Scientist: The target is a PPOX class F420-dependent enzyme from Nocardia.

Its sequence is: MLWWDASTVRVTRSVASGPWPTVAHLVIPIDRGQLAFRLSSGSSEARQLARDPRVIVQAGDWRGRPAVGSRQHQGVAEVVHAGPLFDKITAGLELKYGMRLGLAELYHRMALGSAPYGDLAVVVTVHETALMPPVG

The starting minibinder is: MPEATEEEFDEAMRKVDRRAREQGLSRPDLRSEPGAEKFLALVREQFAGDPRLMKALAEWLAIQ

Computed backbone of the complex, before any changes:
């Protein structure tokens, strides 16, 4: 419900020694306490999440900014390769975003050439005790 | 100048979707170059001429 209503998810990798990188993704809920998104297998985000799965997630608006009233949550990411779960995530994203997802996929193909888009998925298990307001 | 709203962006996208269906474009067609070019032309027609919508489109396309 939360992640179905959210336009995007802001995913902050919590272990960077400089500014903590935040990337906004198209998002769906997958199970209770879990969200999913896709990313490129060629991205630094994919490599970093494979090494260190700790993340902070927050509902984002359609521009990828923090959604009004949203909270930060701690979570653990798991990379998902091609297979039944990946297909389920892809189908959920297609259902939620429709032609907006098609446009993003097409634009990425046109702008970046042969770089893969959305060929990996990530499932984040969100810690329920982390539903409190962000702490600075 | 005020930014485009999500409702305005979504309405523009719904119009693109409707026009694509009227031209017989399906999602598999977007994987071909002729189909992709037709679809992008529809997007440009719907969004060009409105700088607010063009900025919103660029920001949407920056979402991963």
């Amino acid at each position: 419900m939360l992640w179905w209503d959210a336009s995007t998810v802001r995913v902050t990798r919590s272990v960077a020694s400089g500014p903590w990188p935040t990337v906004a993704h198209l998002v769906i809920p997958i199970d209770r306490g879990q969200l999913a998104f896709r990313l490129s297998s060629g991205s630094s985000e994919a490599r970093q999440l494979a090494r260190d799965p700790r993340v902070i997630v927050q509902a984002g608006d359609w521009r990828g900014r923090p959604a009004v009233g949203s909270r930060q949550h701690q979570g653990v990411a798991e990379v998902v390769h091609a297979g039944p779960l990946f297909d389920k995530i892809t189908a959920g994203l297609e259902l939620k975003y429709g032609m907006r997802l098609g446009l993003a996929e097409l634009y990425h193909r046109m702008a970046l050439g042969s770089a893969p888009y959305g060929d990996l998925a990530v499932v984040v298990t969100v810690h329920e005790t982390a539903l409190m307001p962000p702490v600075g | 100048m005020p930014e485009a709203t999500e409702e305005e962006f979504d309405e523009a996208m719904r119009k693109v979707d409707r026009r694509a269906r009227e031209q017989g474009l399906s999602r598999p067609d977007l994987r071909s170059e002729p189909g992709a070019e037709k679809f992008l032309a529809l997007v440009r027609e719907q969004f060009a001429g409105d700088p607010r919508l063009m900025k919103a489109l660029a920001e949407w396309l920056a979402i991963q």

All the structures and binding outcomes we discuss are computed by a model, and none is measured.

What does T5K+R27F do in the binder?

Colleague: It comes out level in the prediction, so the starting design remains the parent, the best design so far. Binder position 5 grazes target W62 either way. F27 leaves the arginine's contacts with target G98 and M99 to lie against E94, L101, G102 and E105, with no evident net benefit.

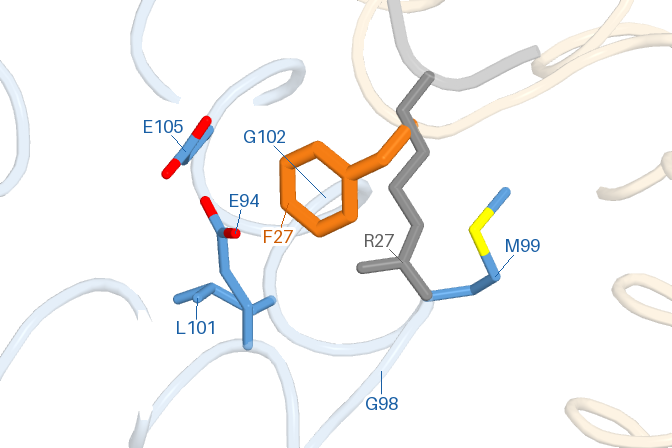
R27F is shown near target E94, M99, G102 and E105, with the old side chain gray, the new one orange and target residues blue. In every panel, a dashed line is a polar contact in that particular model; only those that persist from model to model count as bonds in the text.

Scientist: What about E59D+W60F?

Colleague: This variant is expected to enhance affinity and becomes the parent. In the binder's fourth helix, the shorter D59 keeps a salt bridge to target R63 but loses the one to R65. F60 gives up tryptophan's contacts with target L26 and Y97 and its hydrogen bond to the R100 backbone, settling against W62, R100 and A104. The smaller ring may fit better, though the mutations are not tested separately.

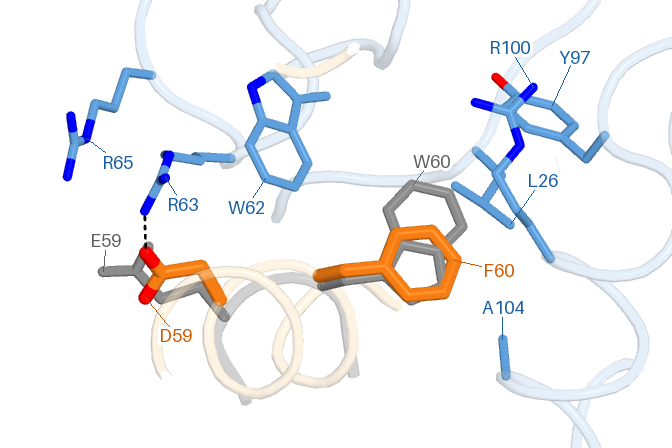
W60F and E59D are shown with target L26, W62, R63, R65, R100 and A104.

Scientist: And A36E+F60W?

Colleague: It comes out behind in the prediction. E36, in the binder's third helix, adds a salt bridge to target R109, while W60 recovers its earlier contacts. Together with the previous variant, this suggests phenylalanine suits position 60, although E36 could carry a cost by placing charge beside target L106.

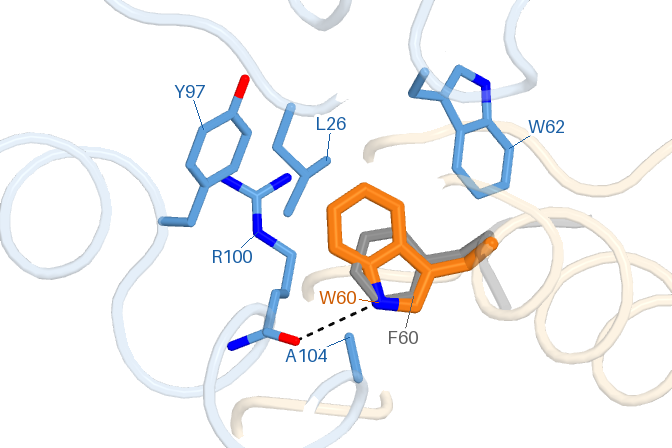
F60W is shown among target L26, W62, Y97, R100 and A104.

Scientist: How does D59I+I63N fare?

Colleague: It is far less likely to bind, by the model. I59 still touches target R63 but cannot form a salt bridge. In the binder's tail, I63 nestles against target T8, A24, H25 and L26, and asparagine trades all that for a hydrogen bond to the R63 backbone. Losing that nonpolar packing is a plausible cause.

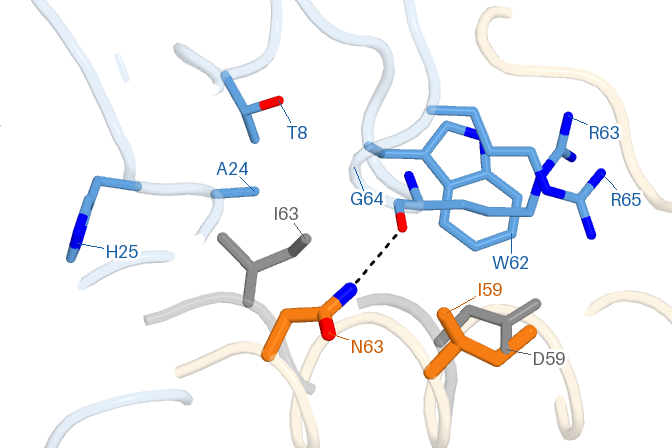
I63N and D59I appear with target T8, A24, H25, W62 and R63.

Scientist: What happens with R27M+L61M?

Colleague: The pair is expected to reduce affinity. In the binder's second helix, M27 stays against target M99 and G102 but lacks the salt bridges that this parent's arginine makes to E94 and E105. Binder M61 still meets target L103 and Y107, but its backbone hydrogen bond to H108 disappears. Either loss could matter.

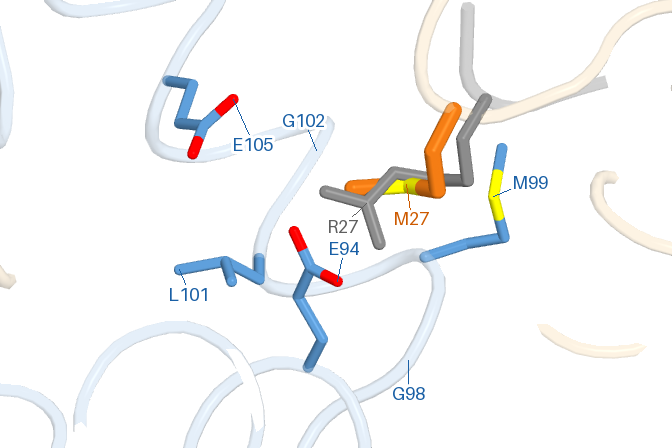
R27M is shown beside target E94, M99, G102 and E105.

Scientist: What about two tryptophans, E3W+A56W?

Colleague: That variant falls behind the parent in the prediction. E3, in the binder's opening loop, pairs with target R63 and R65, whereas W3 finds no lasting partner. W56 reaches target R63 as well as W62, and new hydrogen bonds form elsewhere, but these gains apparently do not offset the lost charge pairing.

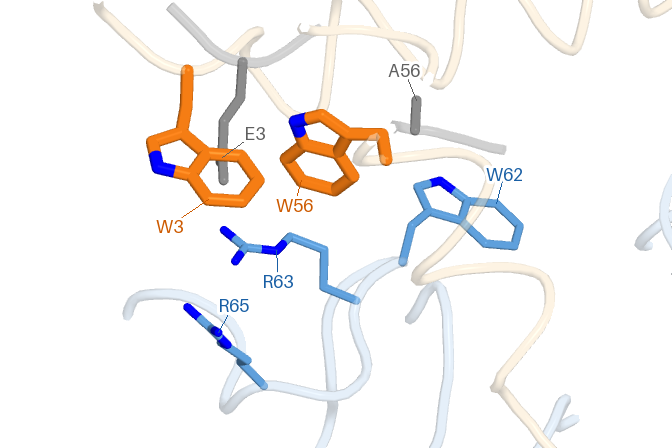
A56W and E3W are drawn with target W62, R63 and R65.

Scientist: And A4L+Q64V?

Colleague: By the model, it is less likely to bind. L4 preserves the backbone hydrogen bond to target R63. At the binder's end, V64 keeps its contacts with target V23 and H25 and its backbone pairing with A24, but loses a backbone hydrogen bond to Y117. That loss may contribute, though the contacts explain little else.

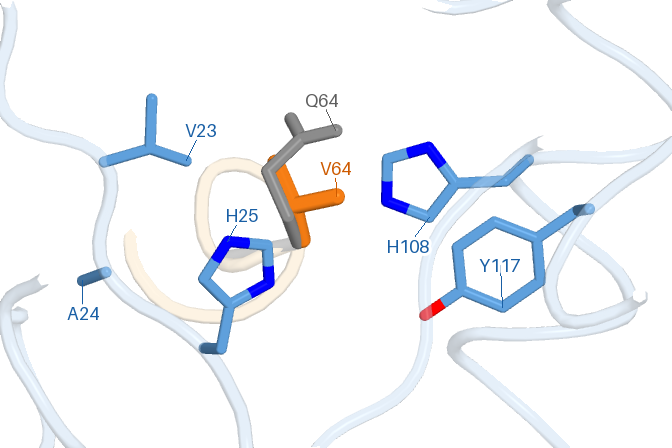
Q64V is shown with target V23, A24, H25 and Y117.

Scientist: How does E3P+A4F compare?

Colleague: It is expected to reduce affinity. Proline removes the salt bridges to target R63 and R65, and F4 only brushes W62, without alanine's backbone hydrogen bond to R63. Binder F9 also loses touch with target W62. This again suggests that an acid belongs at position 3.

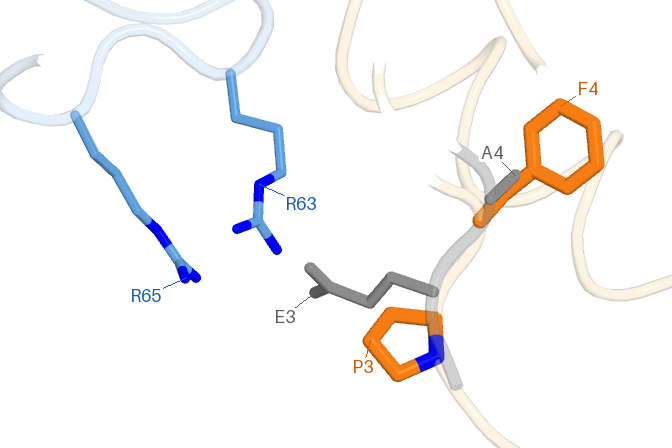
E3P and A4F appear beside target R63 and R65.

Scientist: What does E6K+R27N do?

Colleague: It comes out ahead in the prediction, and both mutations join the parent. K6, in the binder's first helix, stays against target W62 but loses the hydrogen bond to S7. N27 exchanges salt bridges with target E94 and E105 for hydrogen bonds to the backbone of G98 and G102, while still touching M99. A short amide may suit this exposed backbone, although K6 could share the credit.

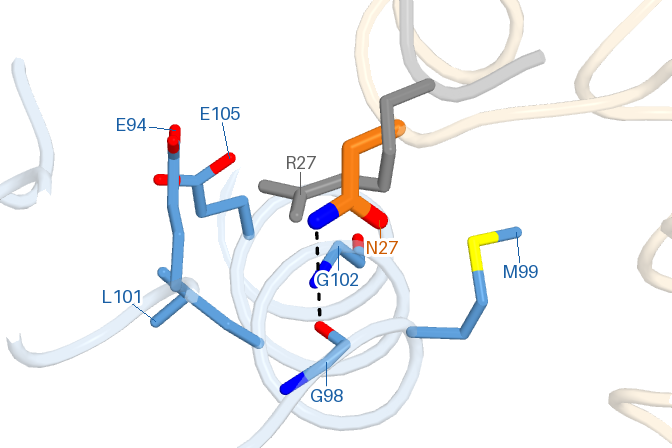
R27N is shown with target E94, G98, M99, G102 and E105.

Scientist: And D17N+I63F?

Colleague: The model makes this one much less likely to bind. Binder N17 makes fuller contact with target M99. F63 keeps target T8 and A24 but shifts from H25 and L26 toward R63 and G64, losing a backbone hydrogen bond to H108. Considering I63N too, I infer that this site prefers isoleucine's shape as well as its nonpolar character.

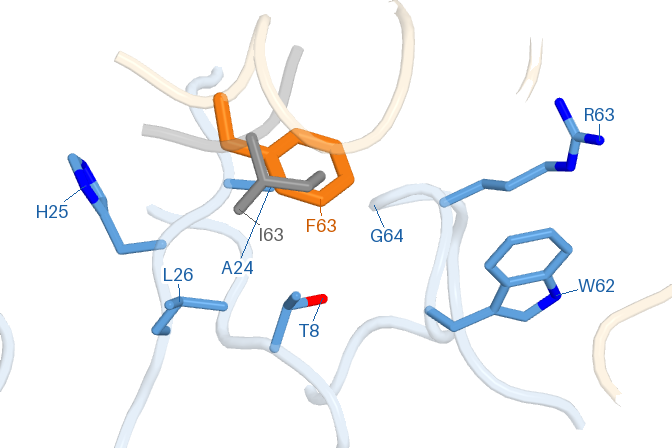
I63F is drawn among target T8, A24, H25, L26, R63 and G64.

Scientist: What about R31D+L40M?

Colleague: It lands behind the parent in the prediction. Binder D31 forms a salt bridge with target R109, which the arginine only skims, and M40 touches target L106 just as leucine does. The contacts do not explain this result.

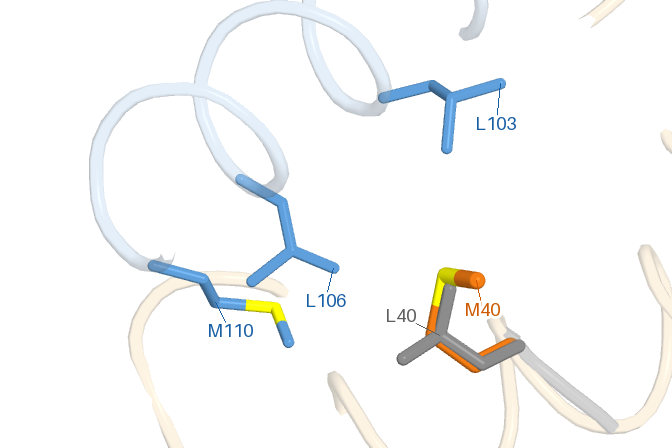
L40M is shown near target L103, L106 and M110.

Scientist: How does E3Q+L30Y turn out?

Colleague: It is expected to reduce affinity sharply. Neutral Q3 hydrogen-bonds to target R63 but loses the salt bridges. Binder L30 rests against target M99 and G102, with a backbone hydrogen bond to R109, and tyrosine retains only G102. Binder N27 also loses target G98 and M99, so the larger ring may disturb the second helix's seating.

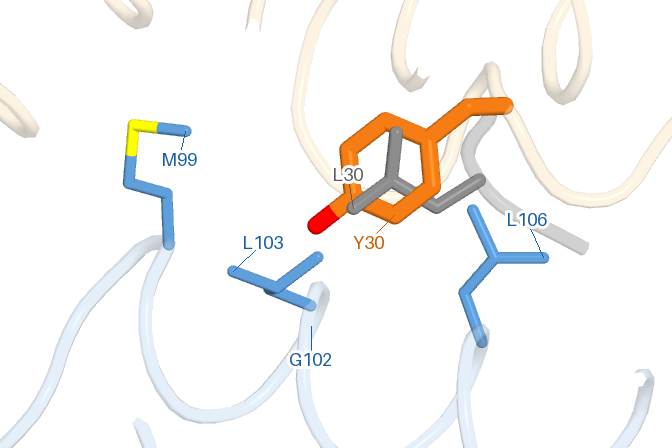
L30Y appears with target M99, G102, L103 and L106.

Scientist: And S26R+N27K?

Colleague: That variant comes out far behind in the prediction. Neither new side chain holds a contact with the target. Binder S26 has only a glancing contact with target M99 to lose, but replacing N27 removes the hydrogen bonds to the G98 and G102 backbone. Long, positively charged side chains seem a poor substitute for that close fit.

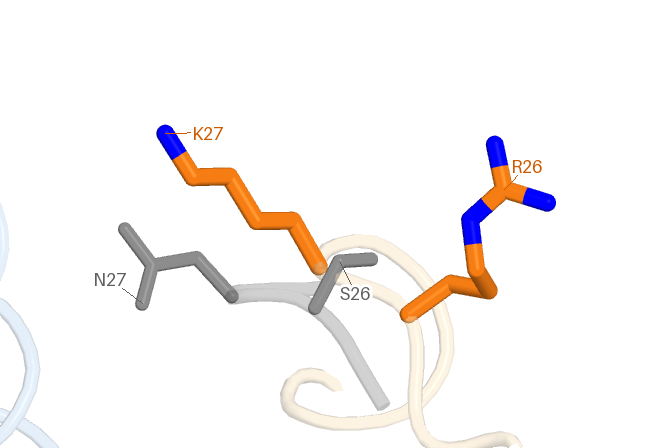
N27K and S26R are shown with the old binder laid onto the new pose, and no target residue is near enough to draw.

Scientist: What about the isomer swaps L40I+L61I?

Colleague: They make binding less likely, by the model. I40 keeps its contact with target L106. I61 holds target Y107 but loses L103 and the backbone hydrogen bond to H108. Since L61M also loses that bond, leucine's shape may help position the end of the binder's fourth helix.

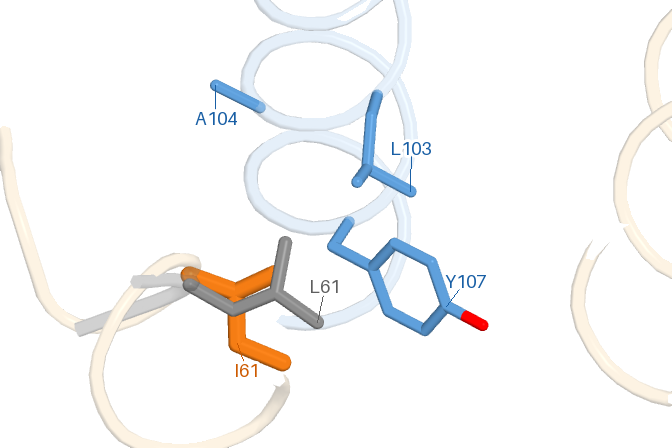
L61I is shown beside target L103, A104 and Y107.

Scientist: What happens with K6V+N27Y?

Colleague: A large reduction in affinity is expected. V6 still touches target W62. Y27 lies against target E94, L101 and G102 and hydrogen-bonds to E105, abandoning asparagine's bonds to the target backbone. The earlier F27 variant holds level against an arginine parent, so the trouble may be losing asparagine more than adding a ring.

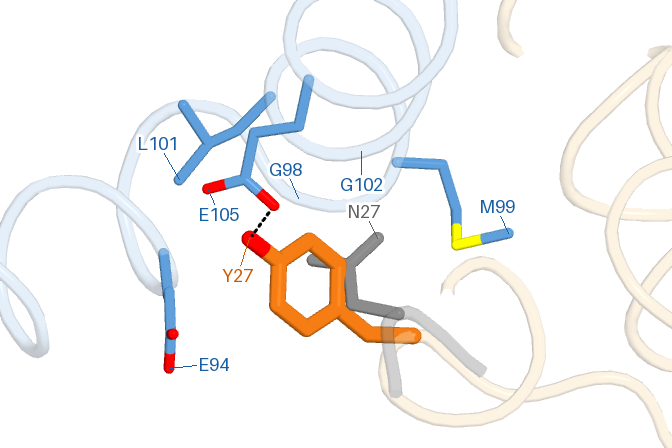
N27Y is drawn with target E94, G98, L101, G102 and E105.

Scientist: And D59A+Q64S?

Colleague: Predicted affinity is about unchanged, so the parent stays. A59 touches target R63 without a salt bridge, while binder K55 no longer crowds the positive R63 and R65, which may compensate. S64 loses target V23 but keeps the backbone hydrogen bonds to A24 and Y117. The acid at 59 seems dispensable, which points toward I63N as the main problem in D59I+I63N.

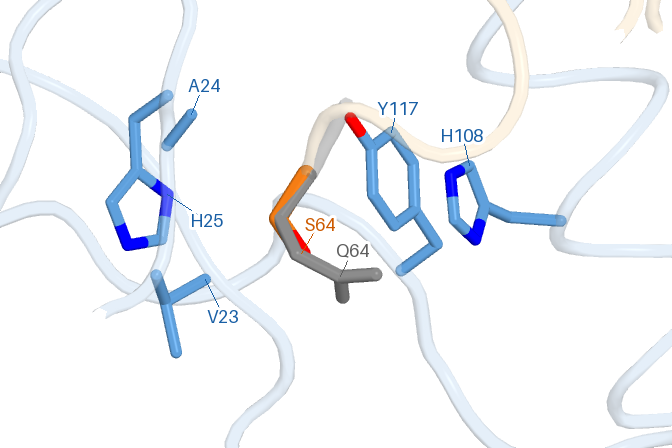
Q64S appears with target V23, A24, H25 and Y117.

Scientist: How does M13F+R21A fare?

Colleague: It comes out ahead in the prediction and becomes the parent. In the binder's first helix, the previous parent's M13 touches only target R100, whereas F13 spans M99, R100 and L103. Binder L40 also regains target M110. Position 21 makes no lasting target contact with either residue. Broader nonpolar coverage is the likelier explanation, though alanine could help by favoring the helix.

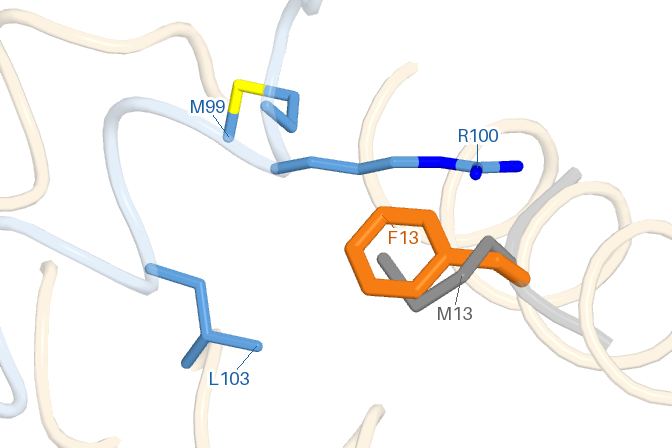
M13F is shown against target M99, R100 and L103.

Scientist: Which design is best overall?

Colleague: That one, carrying E6K+M13F+R21A+R27N+E59D+W60F. It is far ahead of the start in the prediction, and its interface is modelled with confidence.

Its sequence is: MPEATKEEFDEAFRKVDRRAAEQGLSNPDLRSEPGAEKFLALVREQFAGDPRLMKALADFLAIQ

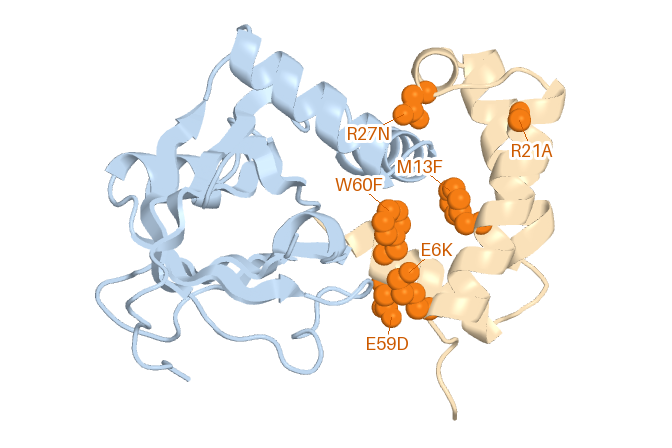
The final complex is shown with the target pale blue, the binder pale orange and side chains that differ from the start as orange spheres.

Scientist: So what does this target want from a binder?

Colleague: The mutations come in pairs, so single-position preferences are inferences. The predictions favor nonpolar coverage of the target helix bearing M99, L103, L106, Y107 and M110, supplied by binder F13, L30, F39, L40 and L61, with F60 against target R100. They favor a short amide at binder position 27 for the target's G98 and G102 backbone, and an acid at position 3 facing target R63 and R65. Binder D10 also pairs with target R100, though it is never varied.

In the binder's tail, they favor isoleucine at 63 and a residue at 64 that preserves the backbone hydrogen bonds to target A24 and Y117. They disfavor variants that remove the acid at 3, put lysine or tyrosine at 27, enlarge L30 to tyrosine, reshape L61, or make I63 polar or aromatic. An added salt bridge to target R109 is not enough to put a variant ahead.